# Reading a minibinder's interface with a bacterial protease

We started with a helical minibinder of 77 residues, set against a bacterial hydrogenase maturation protease. Every structure and every effect on binding here was inferred by computation, and none was observed in an experiment.

Here is the target: MLNNVKCLVYGYGNPGRQDDGLGVELALRIENDEYLSKYVDVDYNYQLNIEDALTISEYDLVIFADAALNIDKPYELTKIQPAHTITFTTHELSAESILALCQDLYNKKPESYILAIRGYEWEMGLPMTSKAKCNLDDAYTFLTEFIENHFSRCIAGKGI

And here is the starting binder: SAKRKLRKLLEIYEVLYERRDPRINQTLDSMLRVAERNDFDDPELKEELIEIAEESFRNVDETYDRLRSVVRRIIAQ

Two of the binder's helices met the target. On the first, K8 lay against target L54 and hydrogen-bonded to T55, while L9 and I12 rested on target E51. Binder I12 and L16 touched target L105, and binder R19 hydrogen-bonded to the backbone of target D104.

On the second helix, R23 lay on target L101 and formed a salt bridge with D104. Further along, binder S30 and R33 hydrogen-bonded to target E51 and N49, respectively.

Each trial changed the binder and compared it with the best design so far, which we'll call the reference. At first, that was the starting design.

## Trial 1: R23V and Q26D

Let's begin on the second helix. Binder R23 held target L101 and D104, while Q26 only grazed target I50, T90 and L93. Should the binder carry R23V and Q26D, its affinity was predicted to fall.

The variant found no reliable placement on the target. Valine cannot make a salt bridge, and aspartate brings charge to a largely nonpolar patch, so either change could have been responsible.

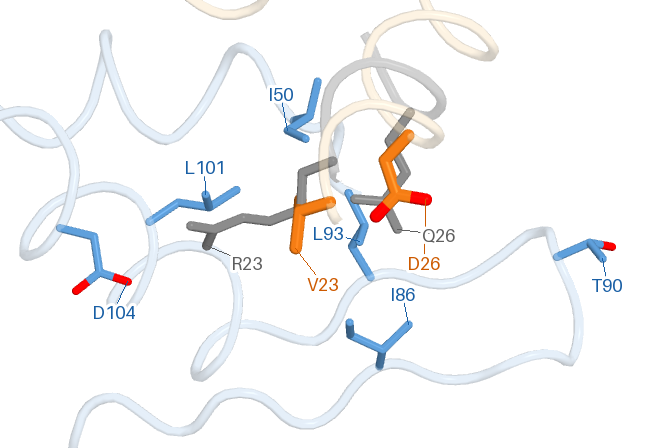
R23V and Q26D near target I50, L93, L101 and D104, with old side chains in gray, new ones in orange and target residues in blue. The close-ups each come from a single predicted structure, whose polar contacts are dashed; the description keeps to bonds found in a majority of the models.

## Trial 2: R23W

Next, tryptophan alone replaced the arginine that touched target L101 and D104. Basically, R23W pushed predicted binding downward.

No convincing complex emerged. Tryptophan offers plenty of nonpolar surface, but it gives up the positive charge, and its rigid double ring may have been awkward to fit.

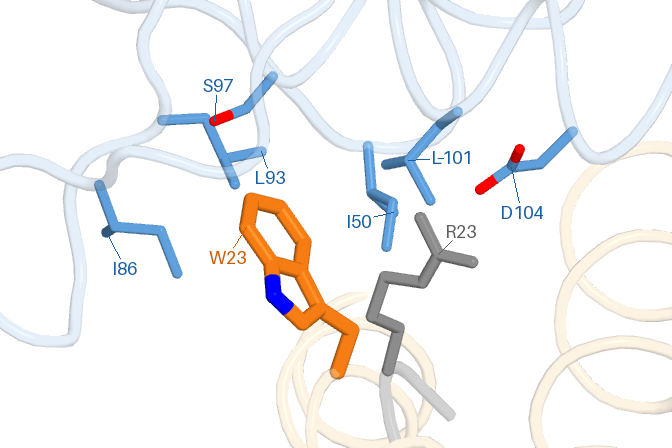
R23W beside target I50, I86, L93, L101 and D104.

## Trial 3: L9K and I12Q

On the first helix, L9 and I12 both rested on target E51, and I12 also reached target L105. Together, L9K and I12Q probably impaired binding, according to the model.

The binder's position became uncertain. You might expect lysine to suit a glutamate, but a glutamate also has a nonpolar stem to lean on. Making both binder residues polar may have spoiled that packing.

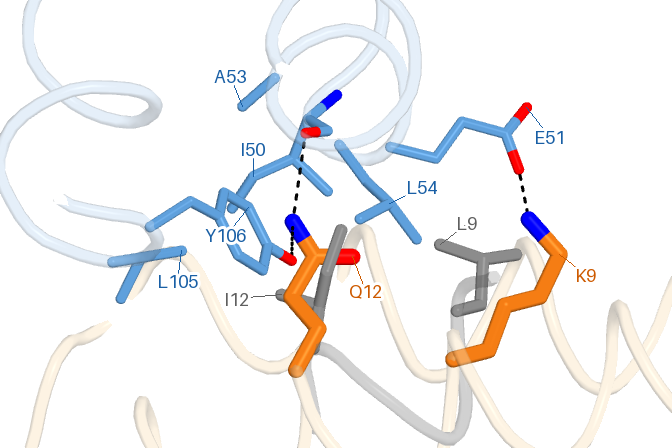
L9K and I12Q with target I50, E51, L54 and L105.

## Trial 4: R23K and Q26K

Lysines replaced R23, the partner of target L101 and D104, and Q26, which brushed target I50, T90 and L93. With R23K and Q26K introduced, the computed affinity fell.

Keeping a positive charge at binder position 23 did not secure a dependable pose. Lysine may have lacked arginine's reach, or the added charge at 26 may have suited its nonpolar neighbours poorly.

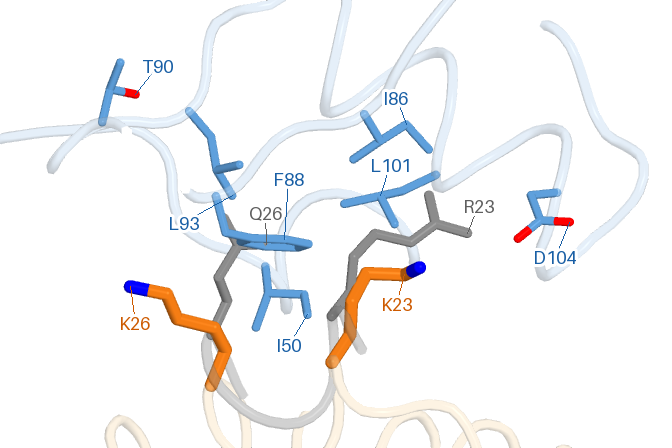
R23K and Q26K among target I50, L93, L101 and D104.

## Trial 5: R23Y

Here tyrosine took over from the arginine lying on target L101 and paired with D104. Introducing R23Y was predicted to leave binding about intact, and the reference stayed as it was.

The salt bridge disappeared, but the ring settled against target I50, I86, L93 and L101. Broader packing apparently made up for the lost charge pair. Shape seemed to matter too, since the larger tryptophan had not managed this trade.

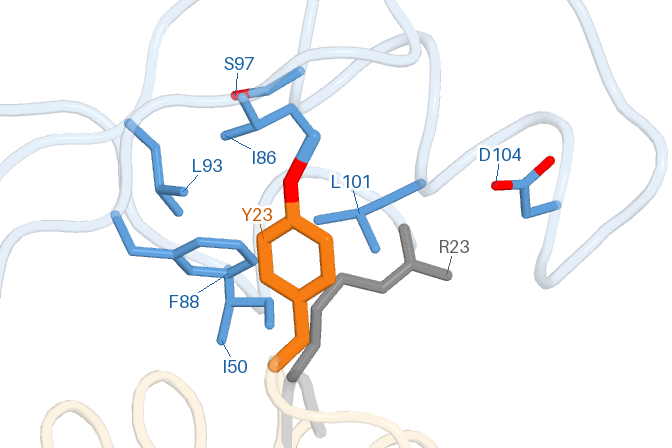
R23Y with target I50, I86, L93, L101 and D104.

## Trial 6: R23E

This change reversed the charge of the residue that met target L101 and D104. Should the binder carry R23E, its affinity was expected to drop.

The model could not place the variant with confidence. Glutamate would likely repel target D104 while offering none of tyrosine's broad packing in return.

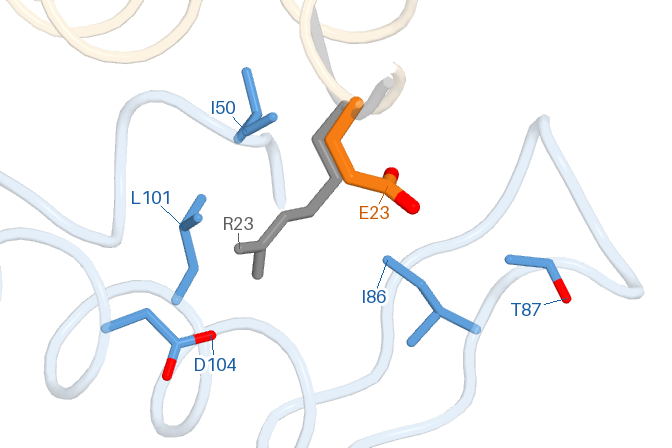
R23E, laid onto the reference's pose, near target L101 and D104.

## Trial 7: I12R

Back on the first helix, arginine replaced I12, which sat against target E51 and L105. Basically, I12R sent modelled binding downward.

No trustworthy arrangement was found, despite the chance of pairing with target E51. This single change suggested that a compact, nonpolar side chain suited the position better than a long, charged one.

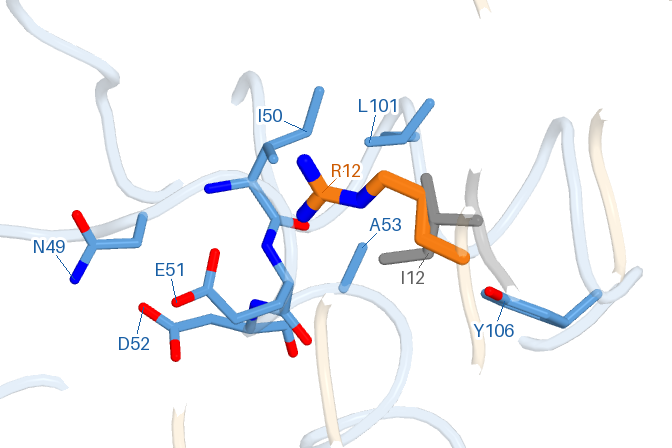
I12R, laid onto the reference's pose, near target I50, E51 and Y106.

## Trial 8: R19K and Q26H

Binder R19 hydrogen-bonded to the backbone of target D104, and Q26 skimmed target I50, T90 and L93. R19K with Q26H probably made little difference to predicted binding, and neither was kept.

The lysine lost that hydrogen bond and leaned on target L105, while the histidine packed against target I50 and L93. A loss and a gain may have cancelled, or both may have been small.

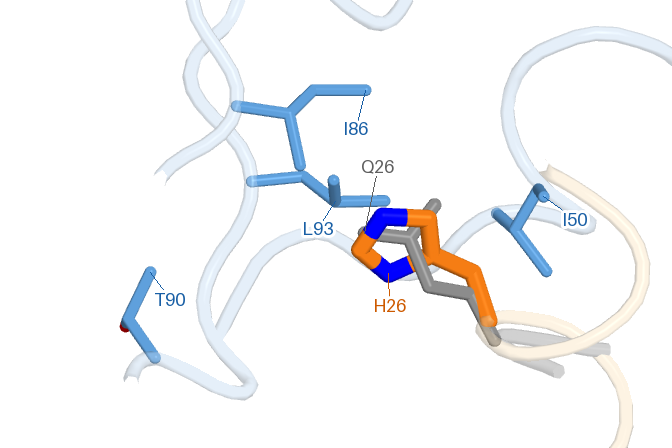
Q26H beside target I50, I86, T90 and L93.

## Trial 9: K5R

Near the start of the first helix, K5 made only glancing contact with target N45 and E51. With K5R introduced, the computed affinity held roughly steady.

The arginine did form a salt bridge with target E51. Exposed charge pairs compete with water, which may be why this one was not enough to displace the reference.

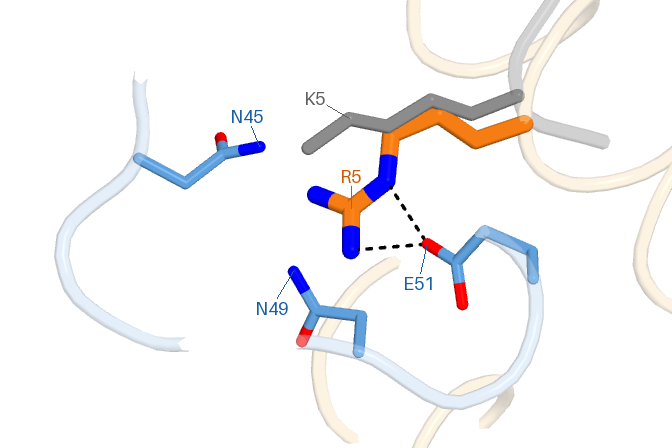
K5R with target N45, N49 and E51.

## Trial 10: D29N

On the second helix, D29 had no lasting contact with the target. Introducing D29N was expected to leave binding essentially unchanged.

Asparagine found no steady partner either, so removing the charge apparently mattered little. The aspartate stayed.

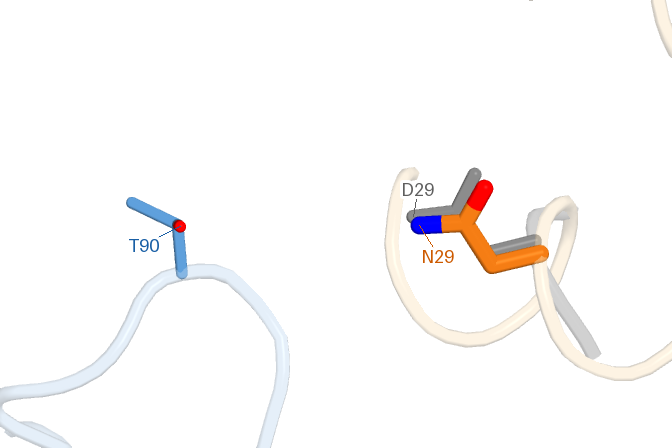
D29N near target T90.

## Trial 11: K5R and V15I

Now K5R was paired with V15I. The old lysine grazed target N45 and E51, and the old valine grazed target L105. Should the binder carry both changes, its affinity was predicted to rise, and this variant became the reference.

Binder R5 again bridged to target E51, and I15 lightly touched target Y106 as well as L105. Since K5R alone had been neutral, isoleucine's extra carbon plausibly helped, either by itself or together with the arginine.

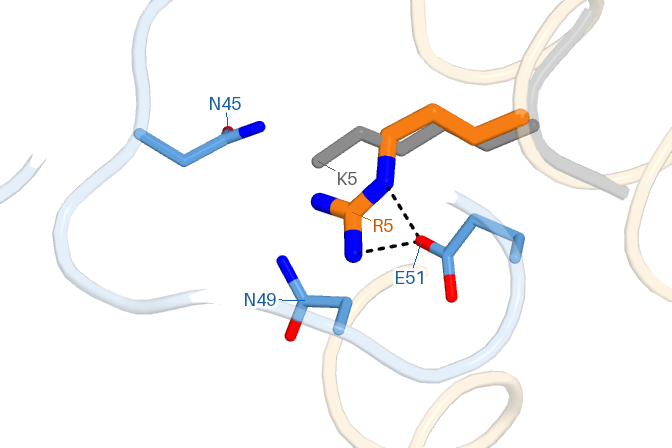
K5R beside target N45, N49 and E51.

## Trial 12: I12V and L16K

Binder I12 lay on target E51 and L105, and L16 shared that contact with L105. Basically, I12V with L16K pushed predicted binding sharply downward.

The variant had no credible pose. Shortening one side chain and charging the other probably stripped nonpolar cover from target L105, though we cannot divide the loss between them.

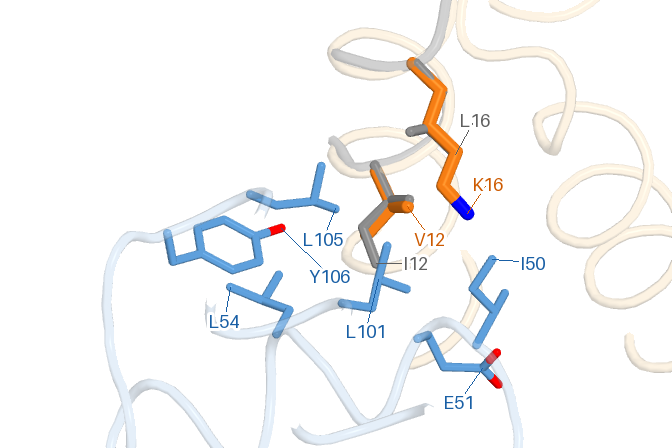
I12V and L16K, laid onto the reference's pose, near target E51, L105 and Y106.

## Trial 13: K8Y

Tyrosine replaced K8, which lay along target L54 and hydrogen-bonded to T55. In this reference, K8Y probably impaired binding, as the model saw it.

The complex was too uncertain to read new contacts from. The ring may not have compensated for lysine's hydrogen bond and charge in this setting.

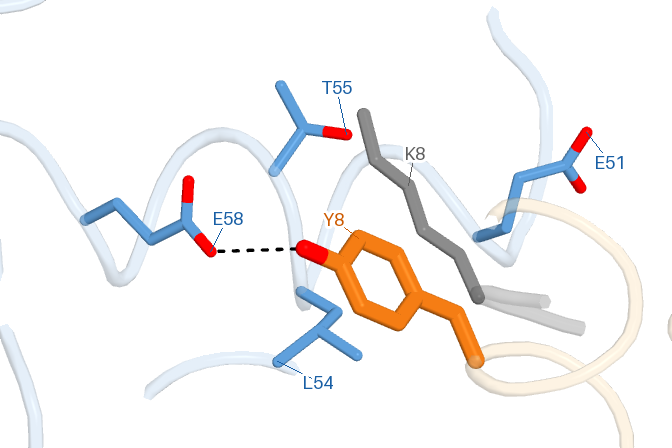
K8Y with target E51, L54, T55 and E58.

## Trial 14: Q26K

This time lysine alone replaced Q26, which lightly touched target I50 and L93. With Q26K introduced, the modelled affinity fell.

The binder no longer settled into a clear position. Every variant with a charged residue at 26 had now lost ground, consistent with a nonpolar patch that disfavored either sign.

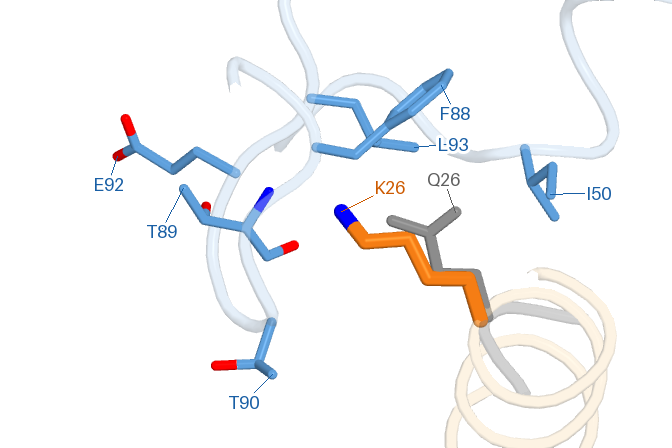
Q26K, laid onto the reference's pose, near target I50, T90 and L93.

## Trial 15: L32I

L32, on the second helix, made no sustained contact with the target. Introducing L32I was predicted to raise binding greatly, and the change was carried into a new reference.

The isoleucine had no steady target contact either, but binder Q26 and T27 now packed on target I50. Perhaps the different branching altered how the helix sat within the binder. The contacts alone did not explain so large a gain.

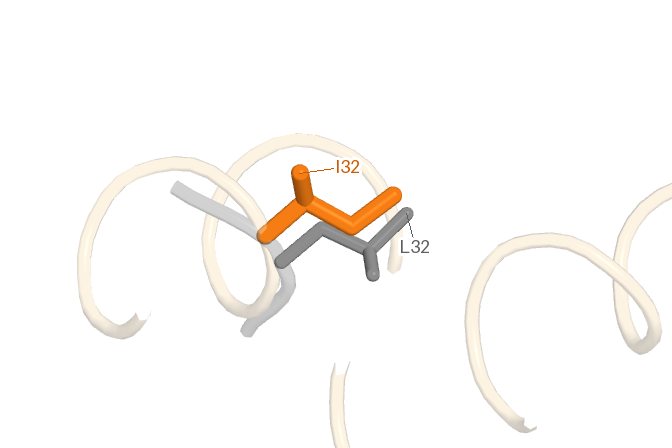
L32I, with no target residue close enough to be drawn.

## Trial 16: L9Y and R33D

Binder L9 rested on target E51, while R33 lay against target Q47 and hydrogen-bonded to N49. Should the binder carry L9Y and R33D, its affinity was expected to fall steeply.

No reliable complex remained. Tyrosine may have crowded target E51, and the short aspartate could hardly reproduce arginine's reach toward the target's loop. Either or both could account for the loss.

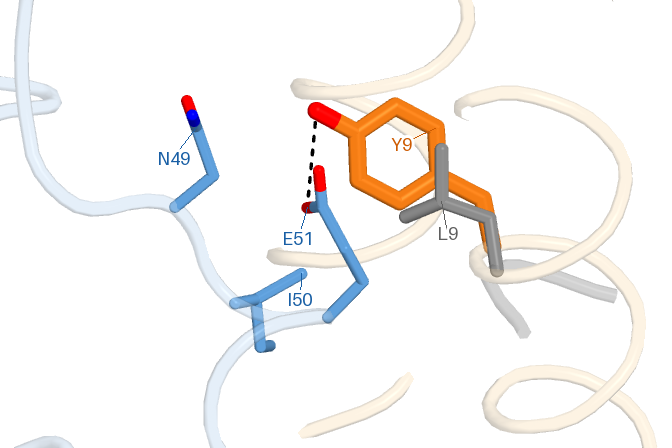
L9Y beside target N49, I50 and E51.

## Trial 17: K8Y and D41L

Here K8Y came with D41L. The lysine touched target L54 and T55, whereas D41, in a binder loop, had no stable target contact. Basically, the pair pushed computed binding upward, and both changes joined the reference.

Binder Y8 lay across target L54 and T55 and hydrogen-bonded to E58, while L41 still had no steady partner on the target. Binder R4 gained a salt bridge to target D43 and a hydrogen bond to T55, and binder R5 gained a hydrogen bond to target Y10. Meanwhile, binder L16 lost target L105, and binder R19 lost its hydrogen bond to the backbone of target D104.

The grip seemed to have shifted toward the start of the first helix. Why had K8Y fared differently in trial 13? Both L32I and D41L were now present, so either could have changed how the tyrosine fitted.

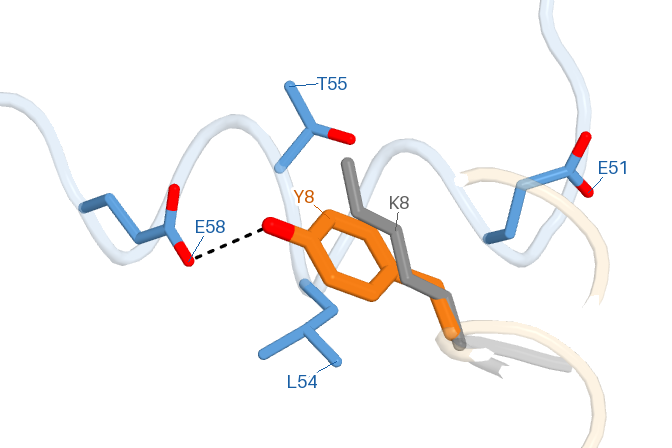
K8Y among target E51, L54, T55 and E58.

## Trial 18: Q26L

By now Q26 was packing on target I50, and leucine was put in its place. Q26L probably improved binding, in the model's estimate, and this variant became the reference.

The leucine kept that contact, and binder I12 gained one with target Y106. A nonpolar side chain likely matched target I50 better than an amide did, in keeping with the poor showing of charged residues here.

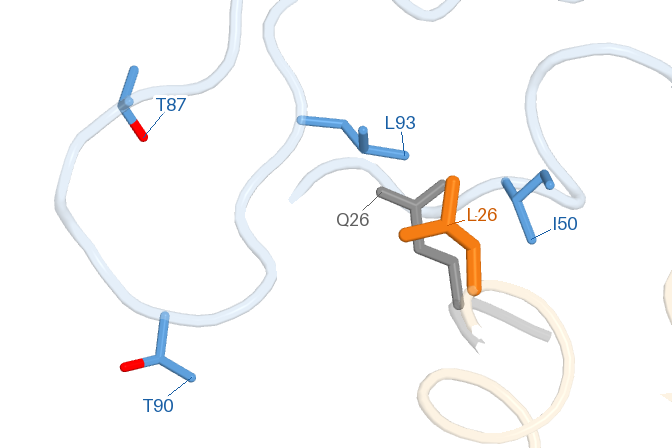
Q26L with target I50, T87, T90 and L93.

## Trial 19: R5T

In this reference, R5 formed salt bridges with target D43, E51 and D52, hydrogen-bonded to Y10, and lay against N45 and E51. With R5T introduced, the predicted affinity fell dramatically.

Threonine retained only packing on target E51. Binder R4 also lost its links to target D43 and T55, and binder Y8 lost its hydrogen bond to target E58. The arginine had apparently become an anchor for this whole end of the helix.

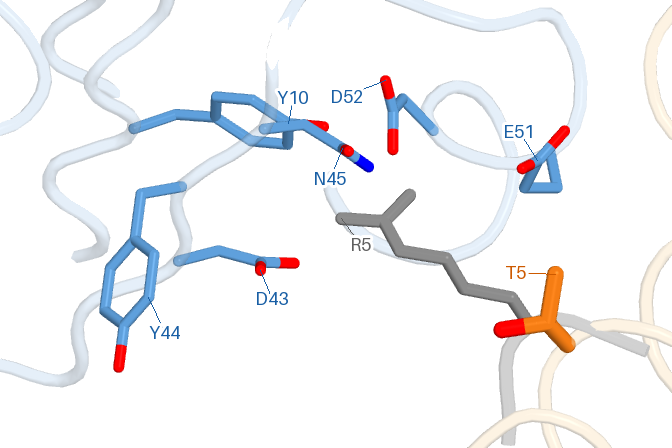
R5T with target Y10, D43, N45, E51 and D52.

## The resulting design

The best design came from trial 18 and carried K5R, K8Y, V15I, Q26L, L32I and D41L. Its predicted binding was far better than the start's, and its interface was modelled with confidence.

Here is its sequence: SAKRRLRYLLEIYEILYERRDPRINLTLDSMIRVAERNDFLDPELKEELIEIAEESFRNVDETYDRLRSVVRRIIAQ

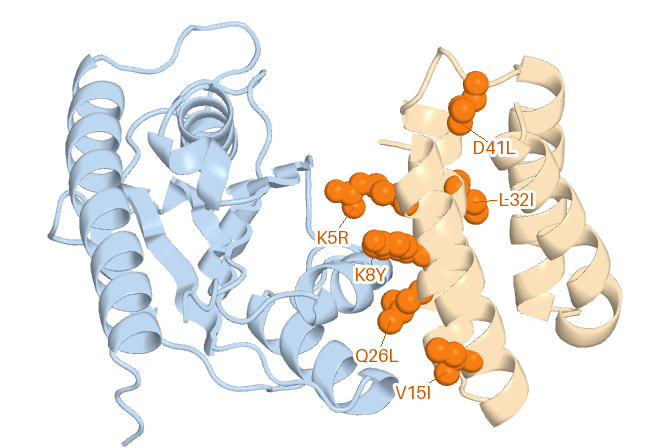
The whole final complex, with the target in pale blue, the binder in pale orange and the side chains that differ from the start as orange spheres.

## What this target wants

The predictions favored a long, positive side chain at binder position 5, reaching the acidic cluster of target D43, E51 and D52. Binder R4 and Y8 extended that network, although the tyrosine was favored only alongside L32I and D41L.

They also favored nonpolar residues through the middle: binder L9 on target E51, binder I12 on target I50, E51, L105 and Y106, binder I15 on target Y106, and binder L26 on target I50. At binder position 23, arginine paired with target D104, and tyrosine's packing did about as well. Binder S30, R33 and R37 supplied hydrogen bonds to target E51, N49 and Q47, respectively. Away from the interface, isoleucine was strongly preferred to leucine at binder position 32.

The things to avoid, by these predictions, were charge at binder positions 12 and 26, glutamate or tryptophan at 23, and a short side chain at 5. Replacing binder L9, L16 or R33 also deserved caution, though each was changed only as part of a pair.